The target is a DUF2244 domain-containing protein from unclassified Gammaproteobacteria.

Target sequence: MNAAAKHMFYSSKPRVIHMALNIALAPGLLYFLGVWAWPPILPHFIVFAITGLMALHYTRQRWTMPRLVLDETGLHCGNFYPLENIYKAEGTIRSVKLTVLKDGKVKEKIISLGWASAEDCRTIMQLLSERFQREVPKTP

Starting binder sequence: SLFDKLAVIYYEDFKEQTKDIERRIEERAEELSDEEKKIYKMAFKKMKDIEDDLKDFVELQKQRKRFKKLAN

This is the structural model for those sequences.
């Protein structure tokens, strides 16, 4: 289908792996710190089986779903910002500062890009700053 | 769904266990050497990193349908 341009950005593979390992192995750190008093029992083995499955599920989700999308309706990034409500975007160190209209007020929102590769971070900042360059209305 | 509930349970349990371990260590702080305190400081930094990632997992479950649709 030849629709209007849609920009999709995914978490970097190193970041996804890091998070998956944290999900899978978090009980190990707790057992190590708590186990200084006494070792864990059989239910902890079952817990690792569960957290391992959750980590695999998380990895599949992150590989198949974008984390930031700009399309004809607006910017999807955890929150949704309609196109007409976005006045300005400014890149900062691994983040974007959006100036948006929300609830009748002009507000600034920070969107973290720590999940993205360095290349994608630069691309997102350039894309958003070039797209959104309207003057911010002054309050009456 | 089952993963929504599991993610929340996991995150909340990890948070509570982290607080409990931190409290126990603080109660014994005077018995710890400077090297042991350094090790625990590093461990708590990792626990916060893990806690943030578990929170991200919870948030992902809340929004998965919307972003799955956008990927198509």
């Amino acid at each position: 289908m030849n629709a209007a341009a849609k920009h999709m950005f995914y978490s970097s593979k190193p970041r996804v792996i890091h998070m998956a390992l944290n999900i899978a192995l978090a009980p190990g750190l707790l057992y190590f710190l708590g186990v200084w008093a006494w070792p864990p029992i059989l239910p902890h083995f079952i817990v690792f089986a569960i957290t391992g499955l959750m980590a695999l599920h998380y990895t599949r989700q992150r590989w198949t779903m974008p984390r930031l999308v700009l399309d004809e309706t607006g910017l999807h990034c955890g929150n949704f910002y309609p196109l007409e409500n976005i006045y300005k975007a400014e890149g900062t160190i691994r983040s974007v500062k959006l100036t948006v209209l929300k609830d009748g007020k002009v507000k600034e929102k920070i969107i973290s890009l720590g999940w993205a590769s360095a290349e994608d971070c630069r691309t997102i900042m350039q894309l958003l700053s070039e797209r959104f360059q309207r003057e911010v209305p002054k309050t009456p | 769904s089952l993963f929504d509930k599991l993610a929340v349970i996991y995150y909340e349990d990890f948070k509570e266990q982290t607080k409990d371990i931190e409290r126990r260590i603080e109660e014994r702080a005077e018995e710890l050497s400077d090297e042991e305190k350094k090790i625990y400081k590093m461990a708590f930094k990792k626990m916060k990193d893990i806690e943030d990632d578990l929170k991200d997992f919870v948030e992902l479950q809340k929004q998965r349908k919307r972003f799955k649709k956008l990927a198509n």

All structures and effects described here are computed, not measured, and come from evaluating the interface in predicted models.

## Step 1: D20->E

The predicted effect of D20->E, in the binder's first helix, is neutral. The aspartate has no lasting contact with the target, and the longer glutamate only grazes target V35, a nonpolar side chain with little to offer a carboxylate. The starting design remains the reference.

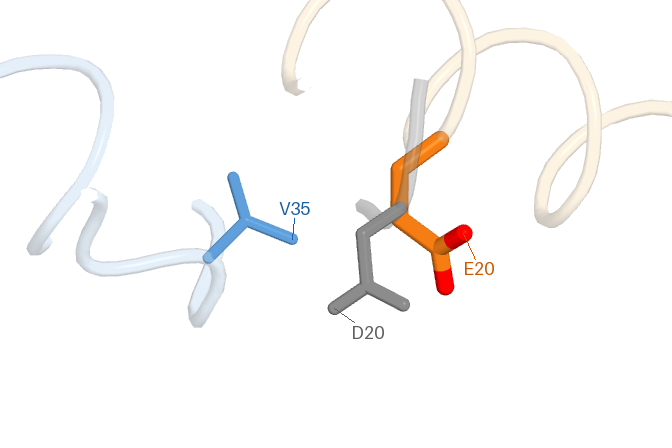
D20->E beside target V35, with the old side chain in gray, the new one in orange and the target in blue. Each close-up shows one of several predicted models, with close polar atoms joined by dashes; the text counts only contacts that most of the models share.

## Step 2: I50->L

I50->L, in the binder's second helix, also has a neutral predicted effect. Isoleucine rests against target N22 and A26, while leucine keeps N22 and trades A26 for M19. Binder Y10 and F14 lose A26 too, and F14 picks up target W36. The two aliphatic side chains appear to serve about equally well, and I50 stays.

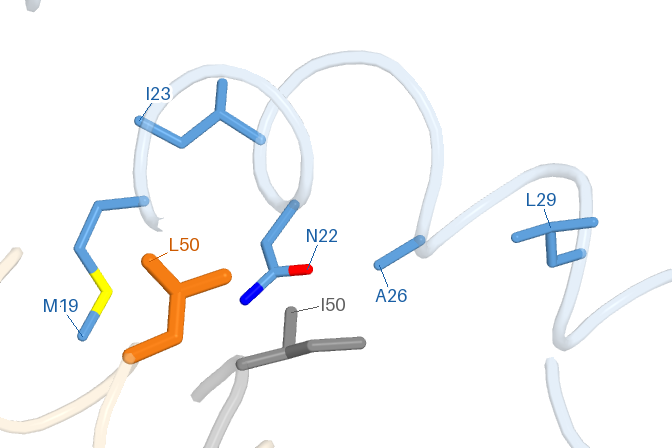
I50->L among target M19, N22, I23, A26 and L29.

## Step 3: L60->A

For L60->A, in the second helix, the predicted effect is positive. Leucine lies against target Y58, Q61 and R62, whereas alanine only brushes target Q61 and M65. The first helix changes partners too: binder L6, A7 and F14 gain target L53, M54 and W36, respectively, while binder F3 loses M54 and both Y10 and F14 lose A26.

Removing bulk beside a largely polar patch may let the helices settle more comfortably. That is an inference, since similar shifts bring no benefit in step 2. The design with A60 becomes the reference.

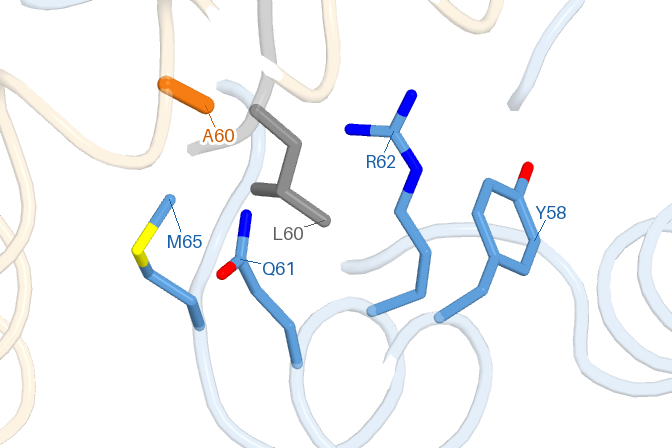
L60->A near target Y58, Q61, R62 and M65.

## Step 4: Y10->W

Y10->W, in the first helix, has a strongly negative predicted effect. Tyrosine hydrogen-bonds to the backbone of target I23 and nestles among I23, P27, T51 and M54. Tryptophan keeps T51 and M54 but gives up I23 and P27 for target W36 and W38, and the backbone hydrogen bond disappears. The site seems to suit a single ring tipped with a hydroxyl, which the broader indole cannot mimic. Y10 is retained.

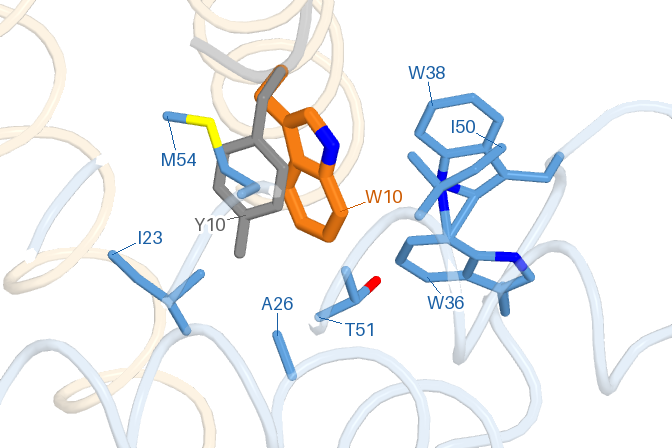
Y10->W with target I23, A26, W36, W38, T51 and M54.

## Step 5: R24->E

With R24->E, the predicted effect is neutral. From the first helix, arginine hydrogen-bonds to the backbone of target G34 and V35, while glutamate finds no regular partner. Those bonds at the edge of the interface apparently contribute little, perhaps because water can replace them. The reference keeps R24.

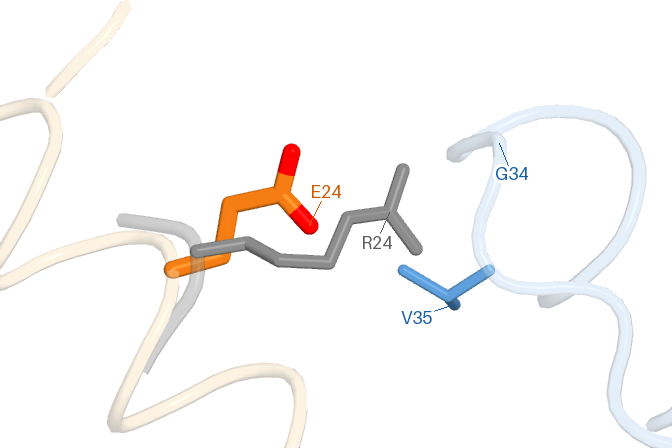
R24->E next to target G34 and V35.

## Step 6: R66->K

R66->K, late in the second helix, is neutral in its predicted effect. Arginine forms a hydrogen bond with target H76, and lysine simply leans against that residue. With the positive charge and the contact preserved, the bond itself seems dispensable. The substitution is not carried forward.

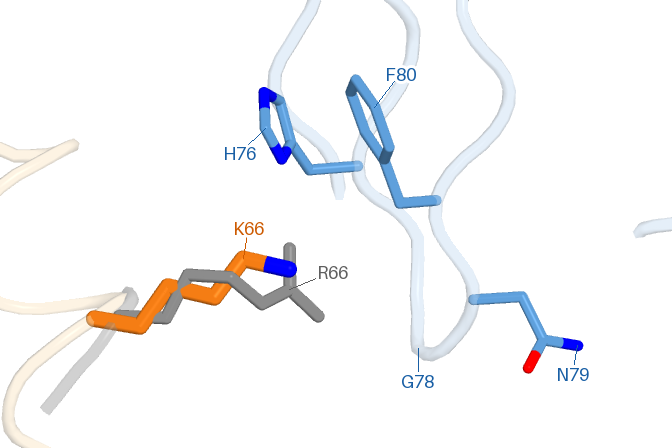
R66->K by target H76, G78, N79 and F80.

## Step 7: D53->S

The predicted effect of D53->S, midway along the second helix, is positive. In the reference, aspartate touches target M19, hydrogen-bonds to Y58 and forms both a salt bridge and a backbone hydrogen bond with R62. Serine keeps M19 but otherwise engages target N22, through close contact and a hydrogen bond. Binder F3 regains target M54, and Y10 and F14 return to A26, undoing the first-helix changes of step 3.

A small, uncharged hydroxyl plausibly fits beside M19 and N22 at a lower cost than a carboxylate, which is hard to strip of water. The reference now carries both A60 and S53.

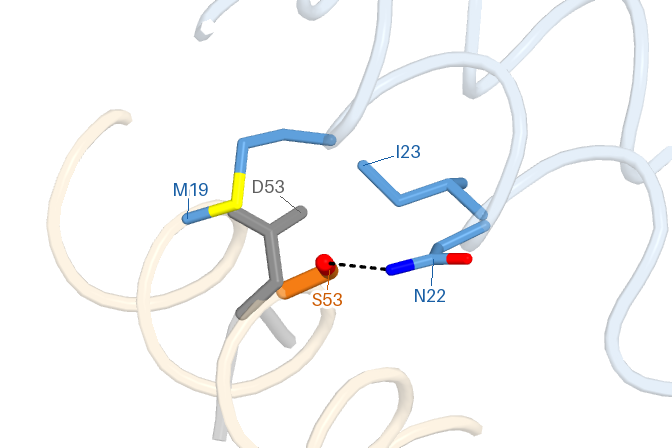
D53->S at target M19, N22 and I23, with the old binder overlaid on the new pose.

## Step 8: E36->Q

E36->Q, early in the second helix, makes no real difference to the prediction. Neither side chain holds a contact with the target, so removing the charge has no evident bearing on the interface. E36 stays.

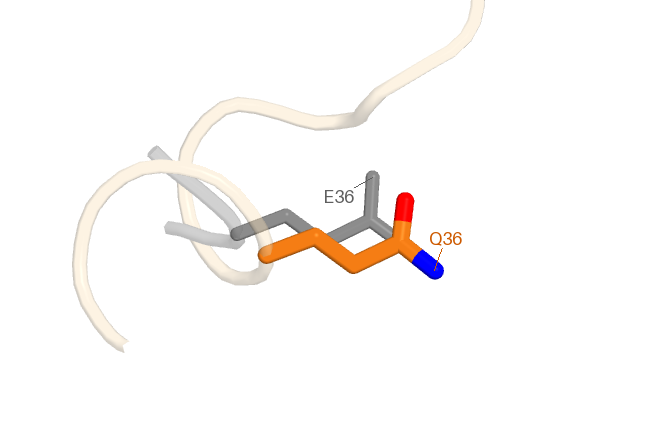
E36->Q, with no target residue near enough to be drawn.

## Step 9: R64->A

The prediction for R64->A, in the second helix, is a neutral effect. Arginine only skims target Q61, and alanine sits against target M65. Nearby, binder A60 gains target Y58 and binder Q63 bonds to target R62, but binder D56, R66 and F67 each give up a partner. The gains and losses may cancel, and the reference is unchanged.

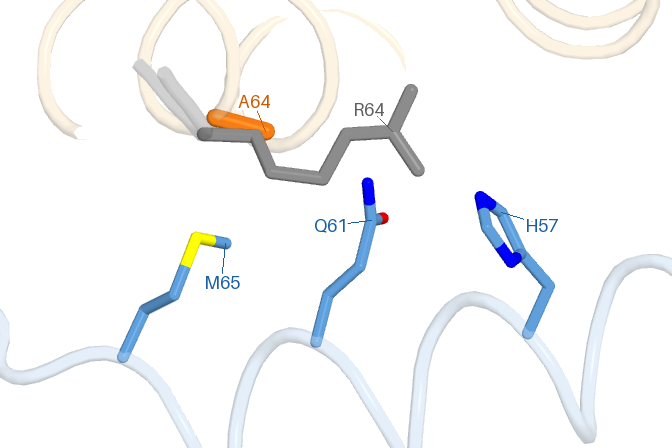
R64->A near target H57, Q61 and M65.

## Step 10: Y40->F

Y40->F has a neutral predicted effect. This second-helix tyrosine makes only glancing contact with target L33, and phenylalanine meets it more fully. A nonpolar ring suits leucine, but the closer fit brings no clear gain, so Y40 is kept.

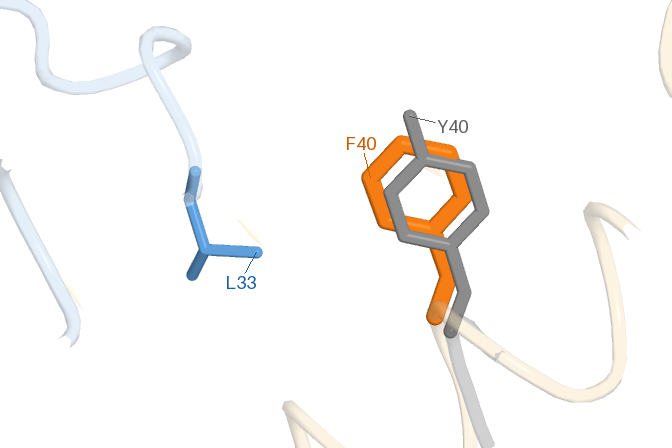
Y40->F alongside target L33.

## Step 11: S53->M

For S53->M, the predicted effect is negative, and large. Methionine still touches target M19 and N22, but it cannot reproduce serine's hydrogen bond to N22. Binder D49 also loses its hydrogen bonds to target H18 and N22, and binder Y10 loses target A26. The long, nonpolar side chain probably crowds this polar cluster. Of the residues tried here, the small, neutral serine fares best, and it remains.

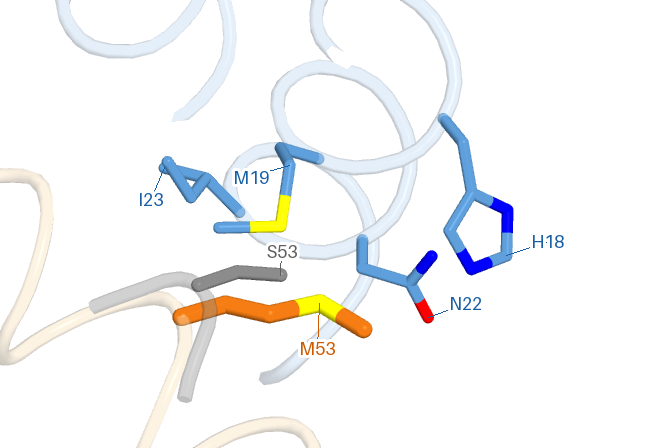
S53->M among target H18, M19, N22 and I23.

## Step 12: K68->E

Reversing a charge near the binder's C-terminus with K68->E is predicted to be neutral. Lysine and glutamate both do no more than brush target M65, so neither charge has a partner to attract or repel. K68 stays in the reference.

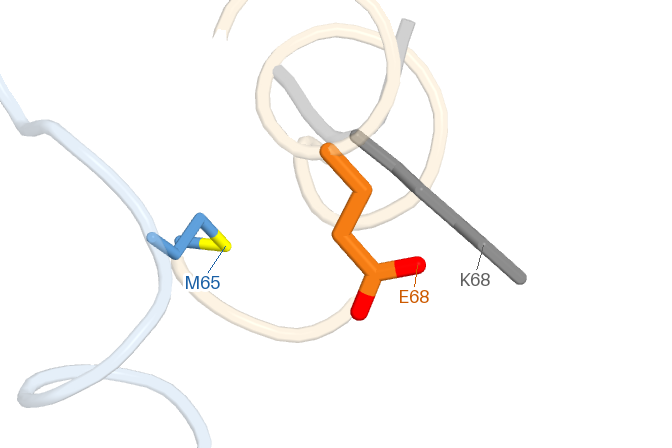
K68->E close to target M65.

## Step 13: I50->H

I50->H gives a sharply negative predicted effect. Isoleucine covers target N22, A26 and L29. Histidine hydrogen-bonds to the N22 backbone and lies against I23, A26 and P27, while binder Y10 loses both its contact and its hydrogen bond with target I23. New contacts with target V35 and W36, made by binder Q17, Y40 and A43, do not compensate.

The polar ring seems to intrude on the site Y10 occupies. Since leucine is tolerated in step 2, the position appears to favor an aliphatic side chain. I50 is retained.

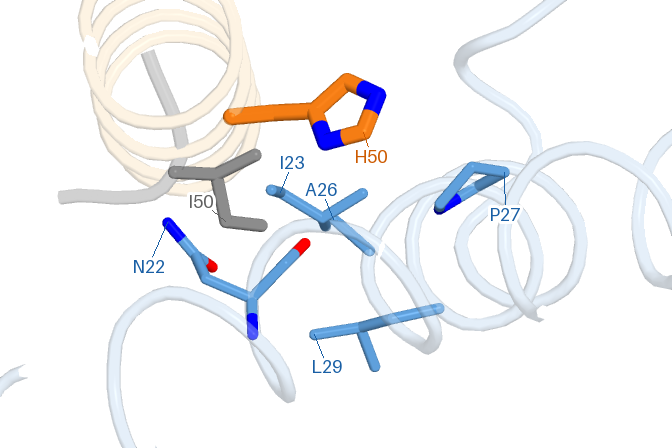
I50->H with target N22, I23, A26, P27 and L29.

## Step 14: K46->D

K46->D, in the second helix, leaves the prediction essentially unchanged. Lysine hydrogen-bonds to target N22 and runs along L29, whereas the shorter aspartate just reaches L29. The lost bond may be redundant, as binder D49 and S53 also bond to N22. The reference keeps K46.

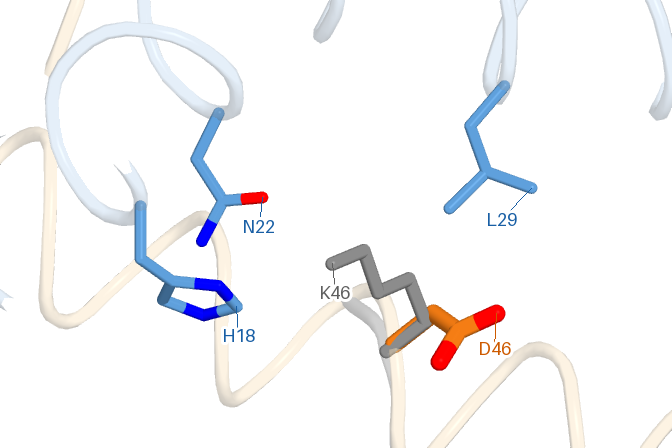
K46->D near target H18, N22 and L29.

## Step 15: F67->M

Neutral is also the predicted effect of F67->M, toward the end of the second helix. Phenylalanine spreads across target P66, R67, V69, H76 and C77. Methionine keeps P66 and R67 and adds target M65, while binder R66 loses its hydrogen bond to the target C77 backbone. A flexible hydrophobic side chain seems an adequate stand-in for the ring, but it is not adopted.

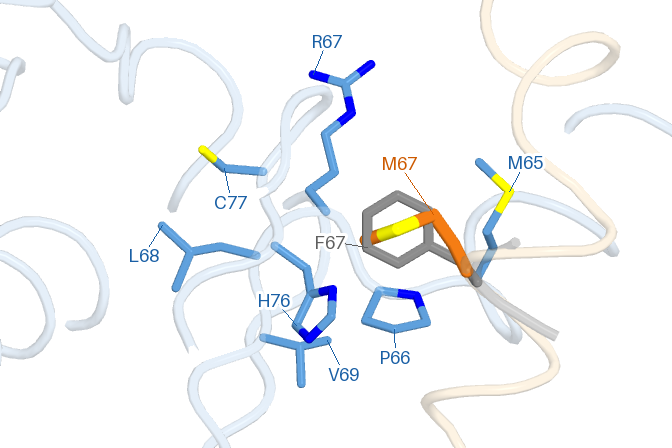
F67->M against target M65, P66, R67, V69, H76 and C77.

## Step 16: F57->I

The predicted effect of F57->I, in the second helix, is strongly negative. Phenylalanine fills the space between target I23, M54 and Y58, and isoleucine no longer reaches M54. Binder I50, L54 and D56 lose target L29, I23 and M19, respectively, while binder F3 and D4 form backbone hydrogen bonds with target Y58. The shorter, branched side chain likely underfills this hydrophobic site and lets the helices shift. F57 stays.

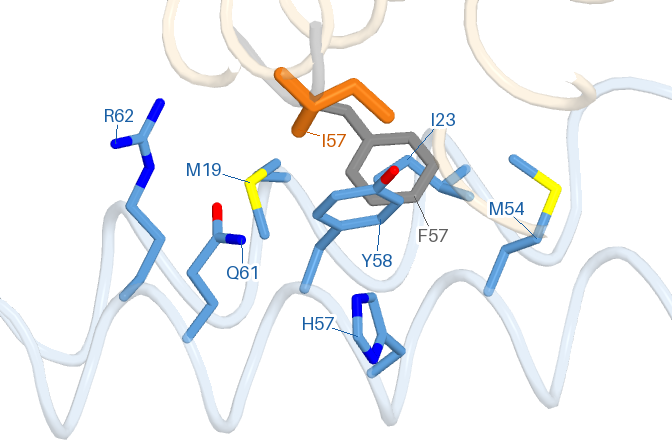
F57->I among target M19, I23, M54, H57 and Y58.

## Step 17: F3->I

F3->I, at the start of the first helix, has a neutral predicted effect. Phenylalanine contacts target M54 and H57, and isoleucine keeps only H57. The loss may matter little because binder L6, Y10 and F57 also cover M54. The reference keeps F3.

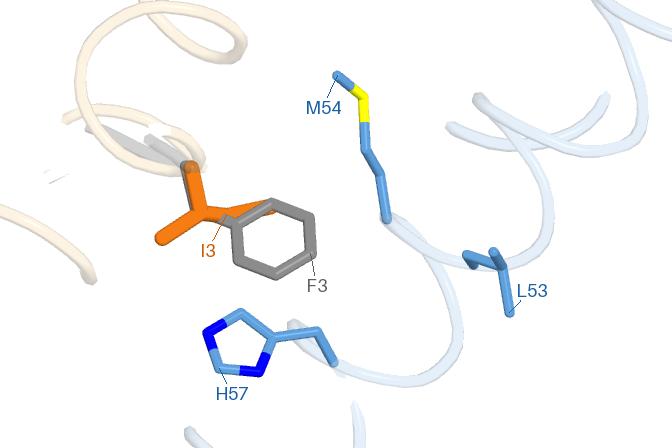
F3->I beside target L53, M54 and H57.

## The resulting design

The best design overall is the starting binder with L60->A + D53->S. It is predicted to improve on the start, and its interface is modelled with confidence.

Final binder sequence: SLFDKLAVIYYEDFKEQTKDIERRIEERAEELSDEEKKIYKMAFKKMKDIEDSLKDFVEAQKQRKRFKKLAN

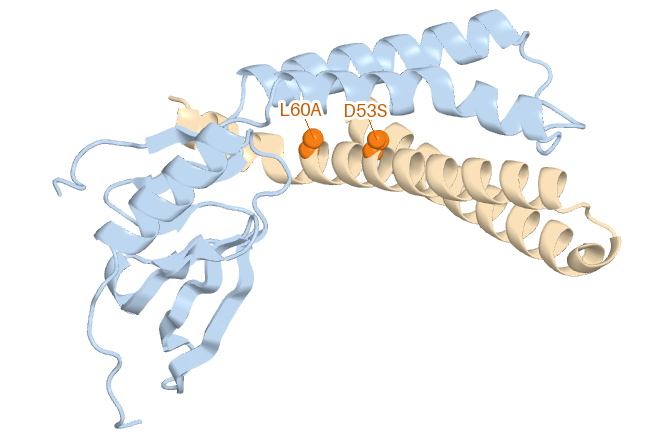
The whole final complex, with the target in pale blue, the binder in pale orange and the side chains that differ from the start as orange spheres.

## What this target wants from a binder

The predictions favor a well-fitted hydrophobic core around target I23, A26 and M54. On the binder, that means tyrosine at position 10, bonding to the target I23 backbone, phenylalanine at 57, reaching target M54, and isoleucine or leucine at 50. Beside this core, they favor a small hydroxyl at binder position 53, facing target M19 and N22, and alanine over leucine at binder position 60. Binder D49 bonds to target H18 and N22, and binder D56 forms salt bridges with target R62 and R67, though neither position is varied.

The substitutions to avoid, according to the models, are tryptophan at binder position 10, histidine at 50, methionine at 53 and isoleucine at 57. Each disturbs neighboring contacts as well as its own. Binder positions 3, 20, 24, 36, 40, 46, 64, 66, 67 and 68 tolerate the replacements tried but gain nothing clear from them, so the predictions favor attending first to side-chain size and polarity in and beside the core.